Design review: a nanobody against an AMP-dependent synthetase/ligase domain protein

The starting design was a 119-residue nanobody (VHH) that could not be placed on its target with any confidence, so it had no defined interface. The target was an AMP-dependent synthetase/ligase domain-containing protein from Nocardioidaceae, and the sequence used may represent a single domain. Every structure and outcome here was computed, and none rests on a binding measurement.

Target sequence: MRSRSVTNVSWDLLDAPVIHGRGEEPVIQAPAGRTWTHARLLEEVAALGGLLHHLGVGPGVPVVVDLAEDHAVEAVVAALATARVGGVVRTDEDPAAPVTVVSGGVDPAPDGRTRLVRTRGGEVVVEPDLDWSVMLRAGRTDPAACEVLEPGAAYSPTRSVVEQAEALAAEPAPYAPEALRRLLQV

Starting nanobody: EVQLVESGGGLVQPGGSLRLSCAASGRTDSIKFMGWFRQAPGQEREFVALISWDGDIIDYSDSAKGRFTISRDNAKNTVYLQMNSLKPEDTGVYFCAASVSYIKGWDYWGQGTQVTVSS

Residues are numbered sequentially along each chain, with no antibody numbering scheme. Each mutant was made from the best design so far, called the incumbent, and compared with it. Substitutions always refer to the nanobody.

1. Asp56Arg reversed a charge in CDR2, where the aspartate had no identifiable partner because the starting pose was unresolved. The substitution was predicted to stabilize the complex, and the mutant became the incumbent. Arg56 formed a salt bridge with target Glu147 and lay against Val148, both in a loop. A long, positive side chain probably suited this spot because it could pair with the acid while its aliphatic stem covered the valine.

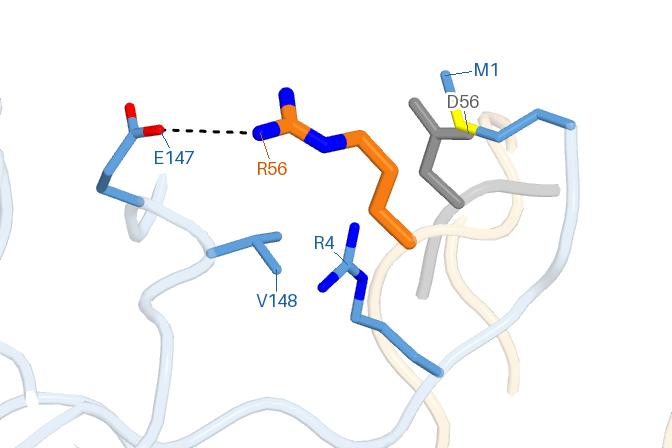
Asp56Arg near target Arg4, Glu147 and Val148, with the old side chain in gray, the new one in orange and target residues in blue. The close-ups each come from a single predicted structure, whose polar contacts are dashed; some don't hold up in repeat predictions, and the text doesn't count them.

2. Asp59Trp put a large aromatic ring in place of a CDR2 aspartate that hydrogen-bonded to target His20. The result was a large predicted loss, and the incumbent was retained. The mutant had no reliable placement, so no new contacts could be read. In this background, the interface may have been too tenuous to survive an exchange at one of its points of attachment.

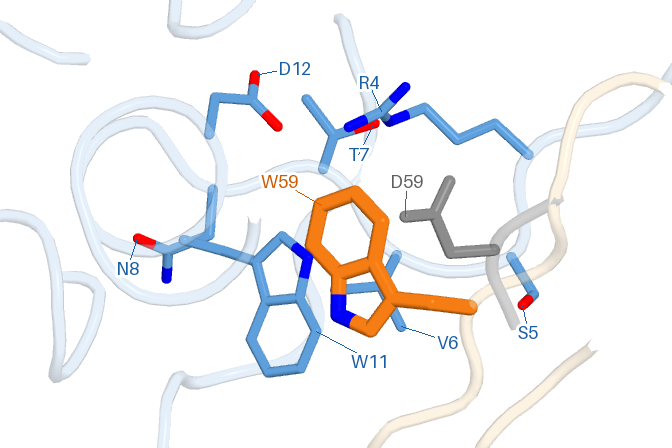
Asp59Trp with target Val6, Asn8, Trp11 and Asp12.

3. Ile57Tyr changed a CDR2 residue that nestled among target Val6, Trp11 and Val148. This mutant was expected to be a much weaker binder and was dropped. Its position on the target became uncertain. The compact, branched isoleucine had fitted where two loops met a helix, and a longer, flat ring with a polar tip plausibly could not fill the same space.

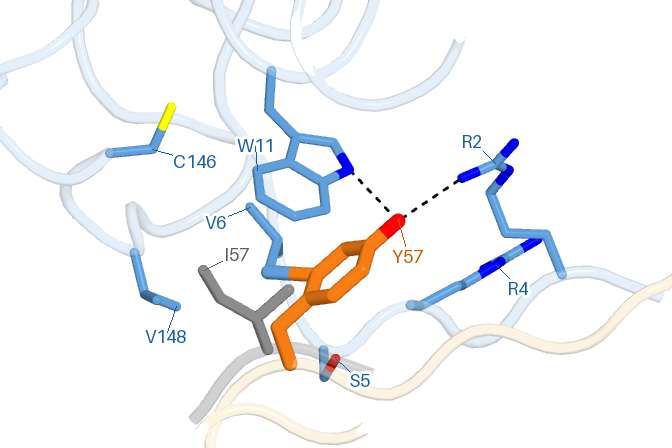
Ile57Tyr with target Val6, Trp11, Cys146 and Val148.

4. Ile103Tyr made the same exchange in CDR3, where the isoleucine rested against the target helix carrying Leu42 and Glu43. The predicted effect was essentially neutral, and Ile103 stayed. The tyrosine kept both contacts and also reached target Ala46 and Pro143. There appeared to be room for a ring here, but touching more of the target brought no clear benefit, perhaps because the added packing was shallow.

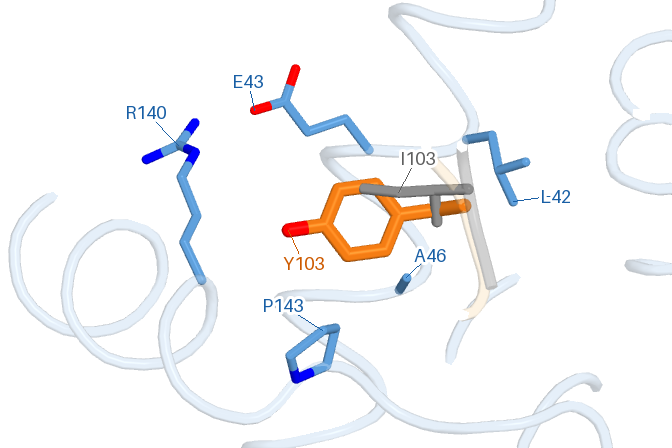
Ile103Tyr with target Leu42, Glu43, Ala46 and Pro143.

5. Asp59Gly removed the side chain that hydrogen-bonded to target His20. It was computed to be strongly unfavorable and was not kept. No dependable model of the complex emerged. Glycine offered nothing in place of the lost contact, and its extra backbone freedom may also have loosened the end of CDR2.

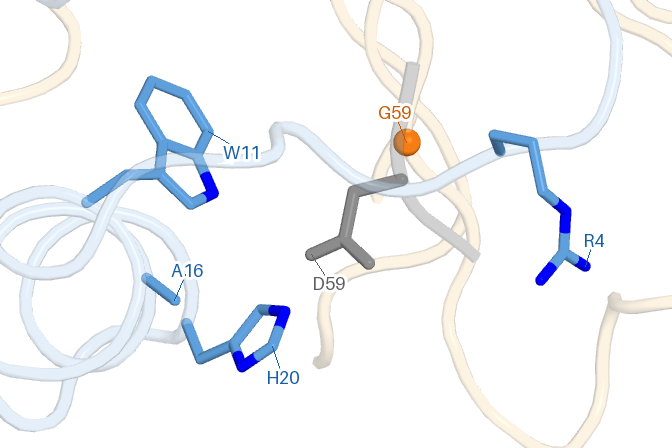
Asp59Gly with target Trp11, Ala16 and His20.

6. Tyr102Met replaced a CDR3 ring that lay against Ala145 in a target loop. The predicted effect was negative, so the tyrosine remained. The mutant's binding mode could not be established. Methionine is hydrophobic but narrow and flexible, and the broad, rigid face of tyrosine may have been a better cover for a loop with such small side chains.

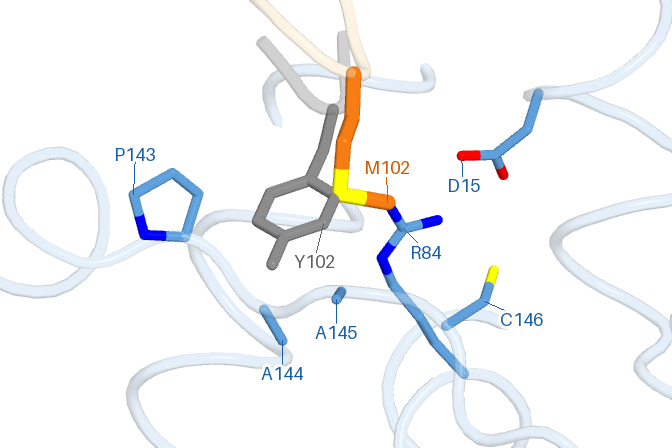
Tyr102Met with target Arg84, Pro143, Ala144 and Ala145.

7. Asp59Arg exchanged the acidic partner of target His20 for a long, basic residue. It was predicted to destabilize the complex severely, and the incumbent stood. Once more the nanobody lacked a trustworthy placement. Arginine probably made a poor partner for the histidine and would have been costly to bury nearby. The charge reversal that had helped at position 56 did not transfer to this site.

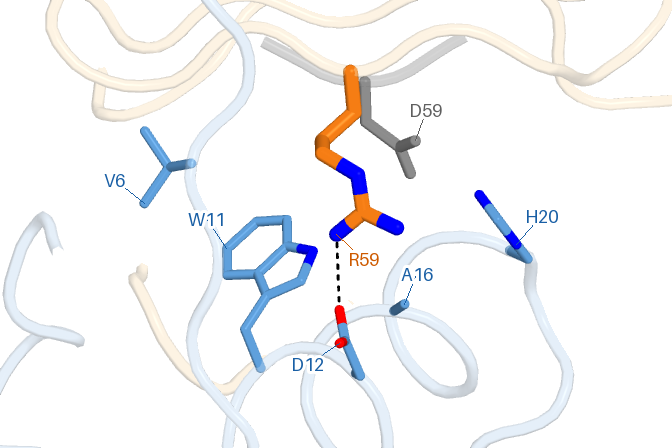
Asp59Arg with target Trp11, Asp12, Ala16 and His20.

8. Gly105Gln added a polar side chain at a CDR3 position that had no consistent contact with the target. The mutant was expected to bind about as well as the incumbent and was not adopted. Glutamine found no lasting partner either. The position evidently had space for a side chain, though this one added nothing to the interface.

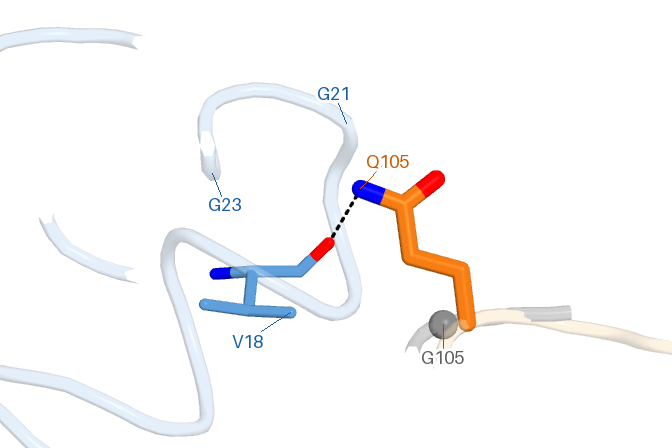
Gly105Gln with target Val18, Gly21 and Gly23.

9. Lys104Met removed the charge from a CDR3 residue that only grazed target Glu43. This gave a predicted gain, and the mutant took over as incumbent. Met104 settled against target Trp11 and Ile19, and nanobody Tyr102 picked up a contact with target Ala144. The likely explanation was that methionine, similar to lysine in reach but nonpolar at its tip, could enter a hydrophobic patch that a charged amine would avoid. The lysine's marginal contact with an acid had apparently been worth less.

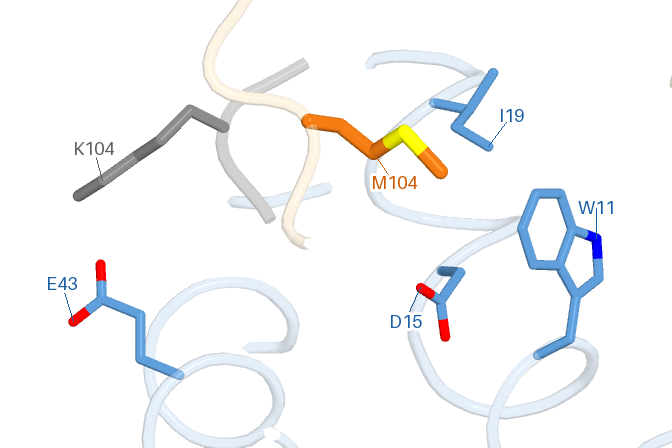
Lys104Met with target Trp11, Asp15, Ile19 and Glu43.

10. Asp59Gly was tried again, now alongside Met104, in an incumbent whose aspartate leaned against target Trp11. The predicted effect was strongly negative, and the mutant was discarded. Its pose was again unresolved. Glycine had now fared badly whether the aspartate's modelled partner was His20 or Trp11, which suggested that the position needed a side chain to occupy it, beyond any single hydrogen bond.

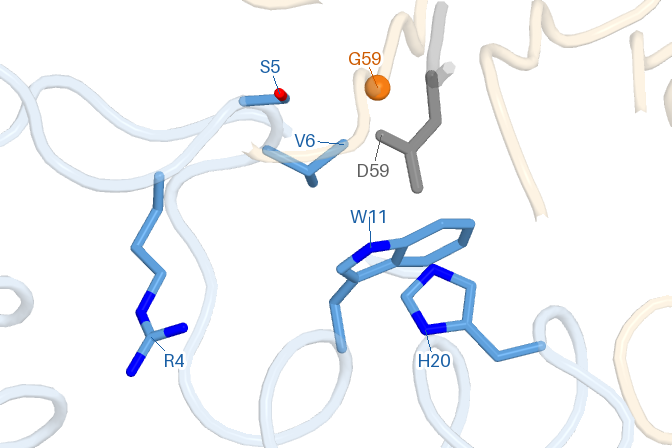
Asp59Gly in the Met104 background, with target Val6, Trp11 and His20.

11. Gly105Asn placed a short amide on the CDR3 glycine, which still had no regular partner on the target. The change was computed to be favorable and was carried forward. Asn105 made no persistent target contact, so the interface did not explain the result. An effect on the shape of CDR3 was possible, since asparagine accommodates some backbone angles typical of glycine more readily than glutamine does. The two amides were tested in different backgrounds, however, so that comparison was imperfect.

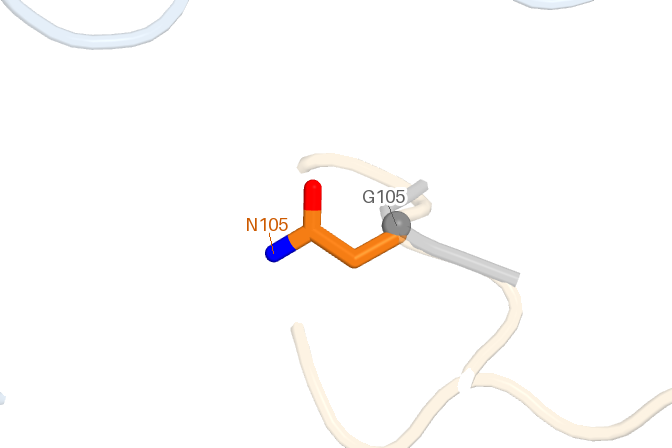
Gly105Asn, with no target residue close enough to be drawn.

12. Asp59Trp was revisited in an incumbent carrying Met104 and Asn105, where the aspartate hydrogen-bonded to target His20. This time the mutant was expected to be a stronger binder, and it became the incumbent. Trp59 preserved a hydrogen bond to His20 while spreading over target Trp11, Ala16 and Ile19. Its indole could supply both a polar group and a wide nonpolar face. Mutant 2 had carried the same substitution with the opposite outcome, so the benefit depended on context. Met104, which shared Trp11 and Ile19 with the new ring, may have steadied the pose enough for tryptophan to fit, although its role was not separated from that of Asn105.

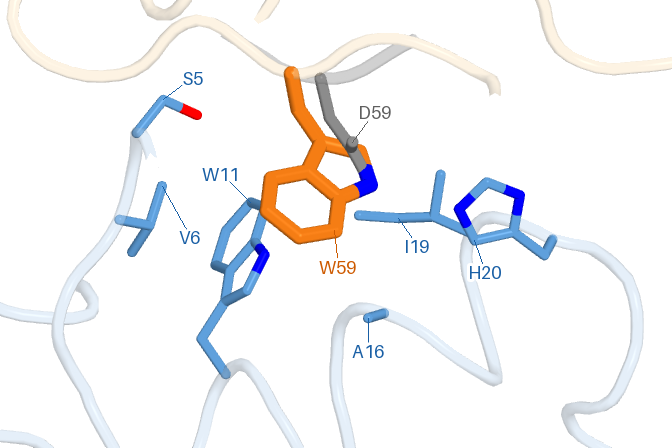
Asp59Trp in the Met104/Asn105 background, with target Trp11, Ala16, Ile19 and His20.

13. Ser101Ala took the hydroxyl off a CDR3 serine that just brushed target Pro143. A predicted loss followed, and the serine was kept. The alanine had no sustained contact with the target. So faint an original contact hardly accounted for the outcome, and the hydroxyl may instead have helped hold the loop in shape.

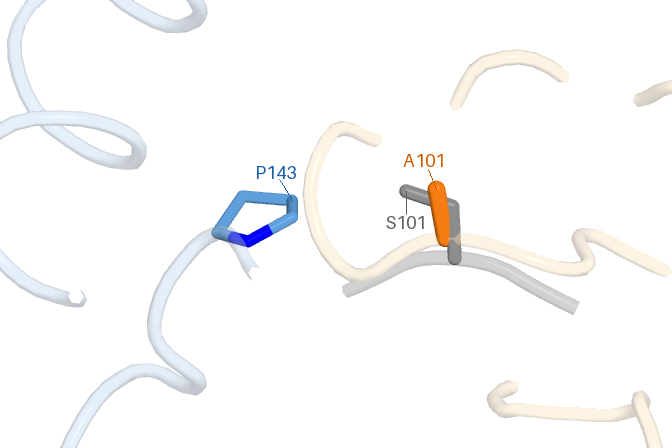
Ser101Ala with target Pro143.

14. Met104Lys restored the original lysine in place of the methionine that sat against target Trp11 and Ile19. The reversion was computed to be highly unfavorable, and Met104 stayed. The complex could no longer be modelled with confidence. Together with mutant 9, this supported a need for nonpolar packing here. The penalty was larger than the earlier gain, possibly because Trp59 had come to rely on the same hydrophobic cluster.

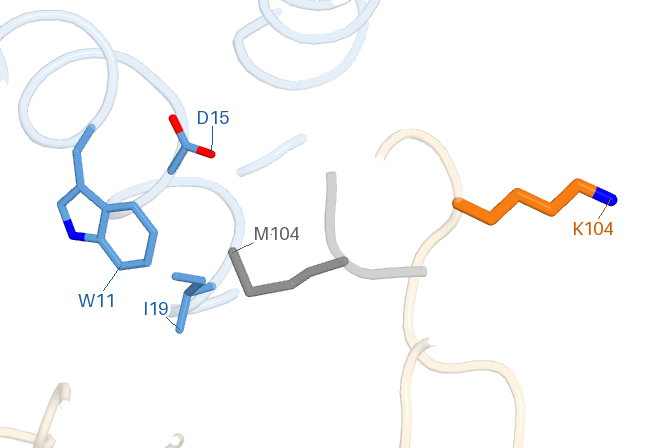
Met104Lys laid onto the earlier design's pose, with target Trp11, Asp15 and Ile19.

15. Phe33Ile trimmed a CDR1 aromatic residue that contacted target Trp11. It was predicted to stabilize the complex and produced a new incumbent. Ile33 itself had no stable contact with the target. Elsewhere, nanobody framework residue Lys65 gained a contact with target Ser3, while Ile57 lost its contact with target Val148. These shifts suggested that the nanobody had reseated a little, perhaps because removing the ring eased crowding around Trp11, but they did not establish the cause.

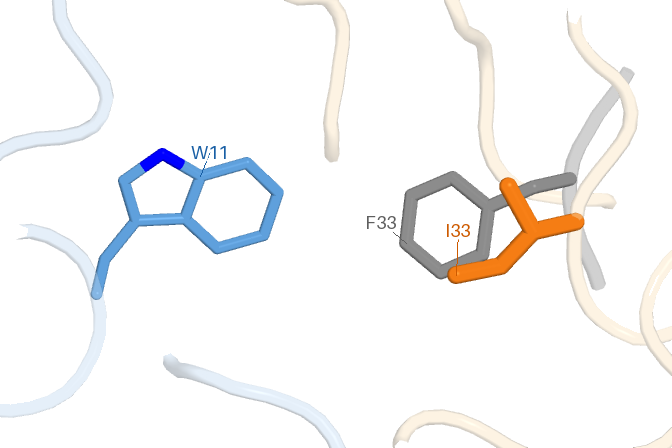
Phe33Ile with target Trp11.

16. Ile103Glu introduced an acid at the CDR3 position that rested on target Leu42. The mutant was expected to bind far more weakly and was set aside. It had no well-defined pose. A carboxylate would have been a poor match for the leucine and may have been repelled by the adjacent target Glu43. Since tyrosine had been tolerated earlier, this site seemed more sensitive to charge than to size.

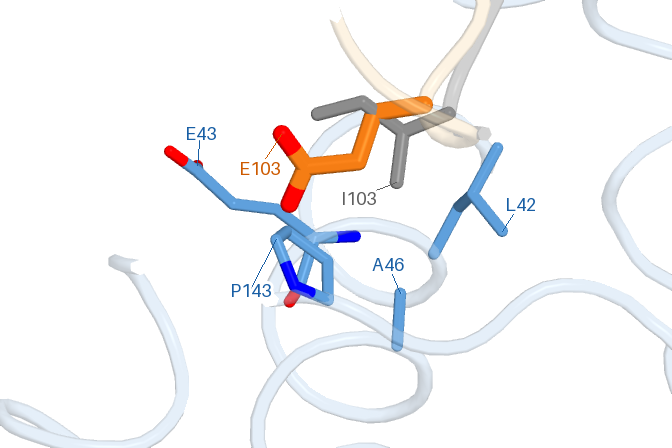
Ile103Glu with target Leu42, Glu43, Ala46 and Pro143.

The best design overall was mutant 15, which carried Phe33Ile/Asp56Arg/Asp59Trp/Lys104Met/Gly105Asn. It was predicted to be a far stronger binder than the starting design, and its interface was modelled with confidence.

Final nanobody: EVQLVESGGGLVQPGGSLRLSCAASGRTDSIKIMGWFRQAPGQEREFVALISWDGRIIWYSDSAKGRFTISRDNAKNTVYLQMNSLKPEDTGVYFCAASVSYIMNWDYWGQGTQVTVSS

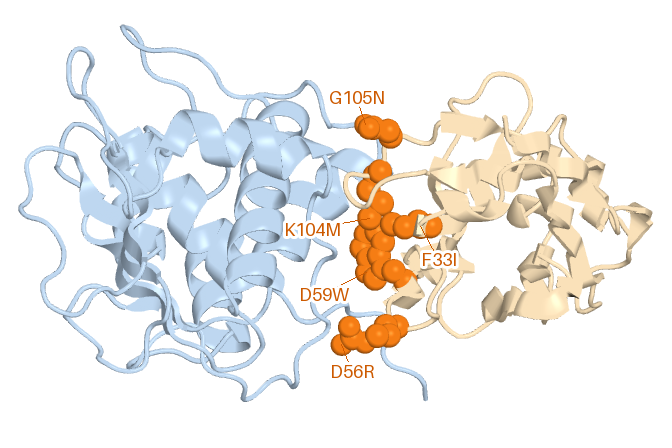
The whole final complex, with the target in pale blue, the nanobody in pale orange and the side chains that differ from the start as orange spheres.

The predictions favored a binder built around the helical, largely hydrophobic patch formed by target Trp11, Ala16, Ile19 and His20. Nanobody Trp59 covered all of these and reached target Val6, although its hydrogen bond to His20 was not evident in the final model. Met104 and Leu50 each met Trp11 and Ile19, Ile57 met Trp11, and framework Phe47 met Ile19 and His20. The preferred side chains were a flexible nonpolar one at 104, a compact aliphatic one at 57, and tryptophan at 59 once Met104 and Asn105 were present. Phe47 and Leu50 were never varied.

Around that core, the models favored a positive residue at nanobody position 56 to pair with target Glu147, and an uncharged, hydrophobic one at 103 against target Leu42. Tyrosine was preferred at 102, where it lay along target Ala144 and Ala145 and made a backbone hydrogen bond with Arg84. Ile33, Ser101 and Asn105 were also preferred despite little or no direct contact.

The choices predicted to weaken binding were lysine at 104, glutamate at 103, tyrosine at 57, and glycine or arginine at 59, with smaller penalties for methionine at 102 and alanine at 101. Overall, the predictions favored well-fitted nonpolar packing around target Trp11 and Ile19, with charge kept off the hydrophobic surfaces and placed where it had a complementary partner.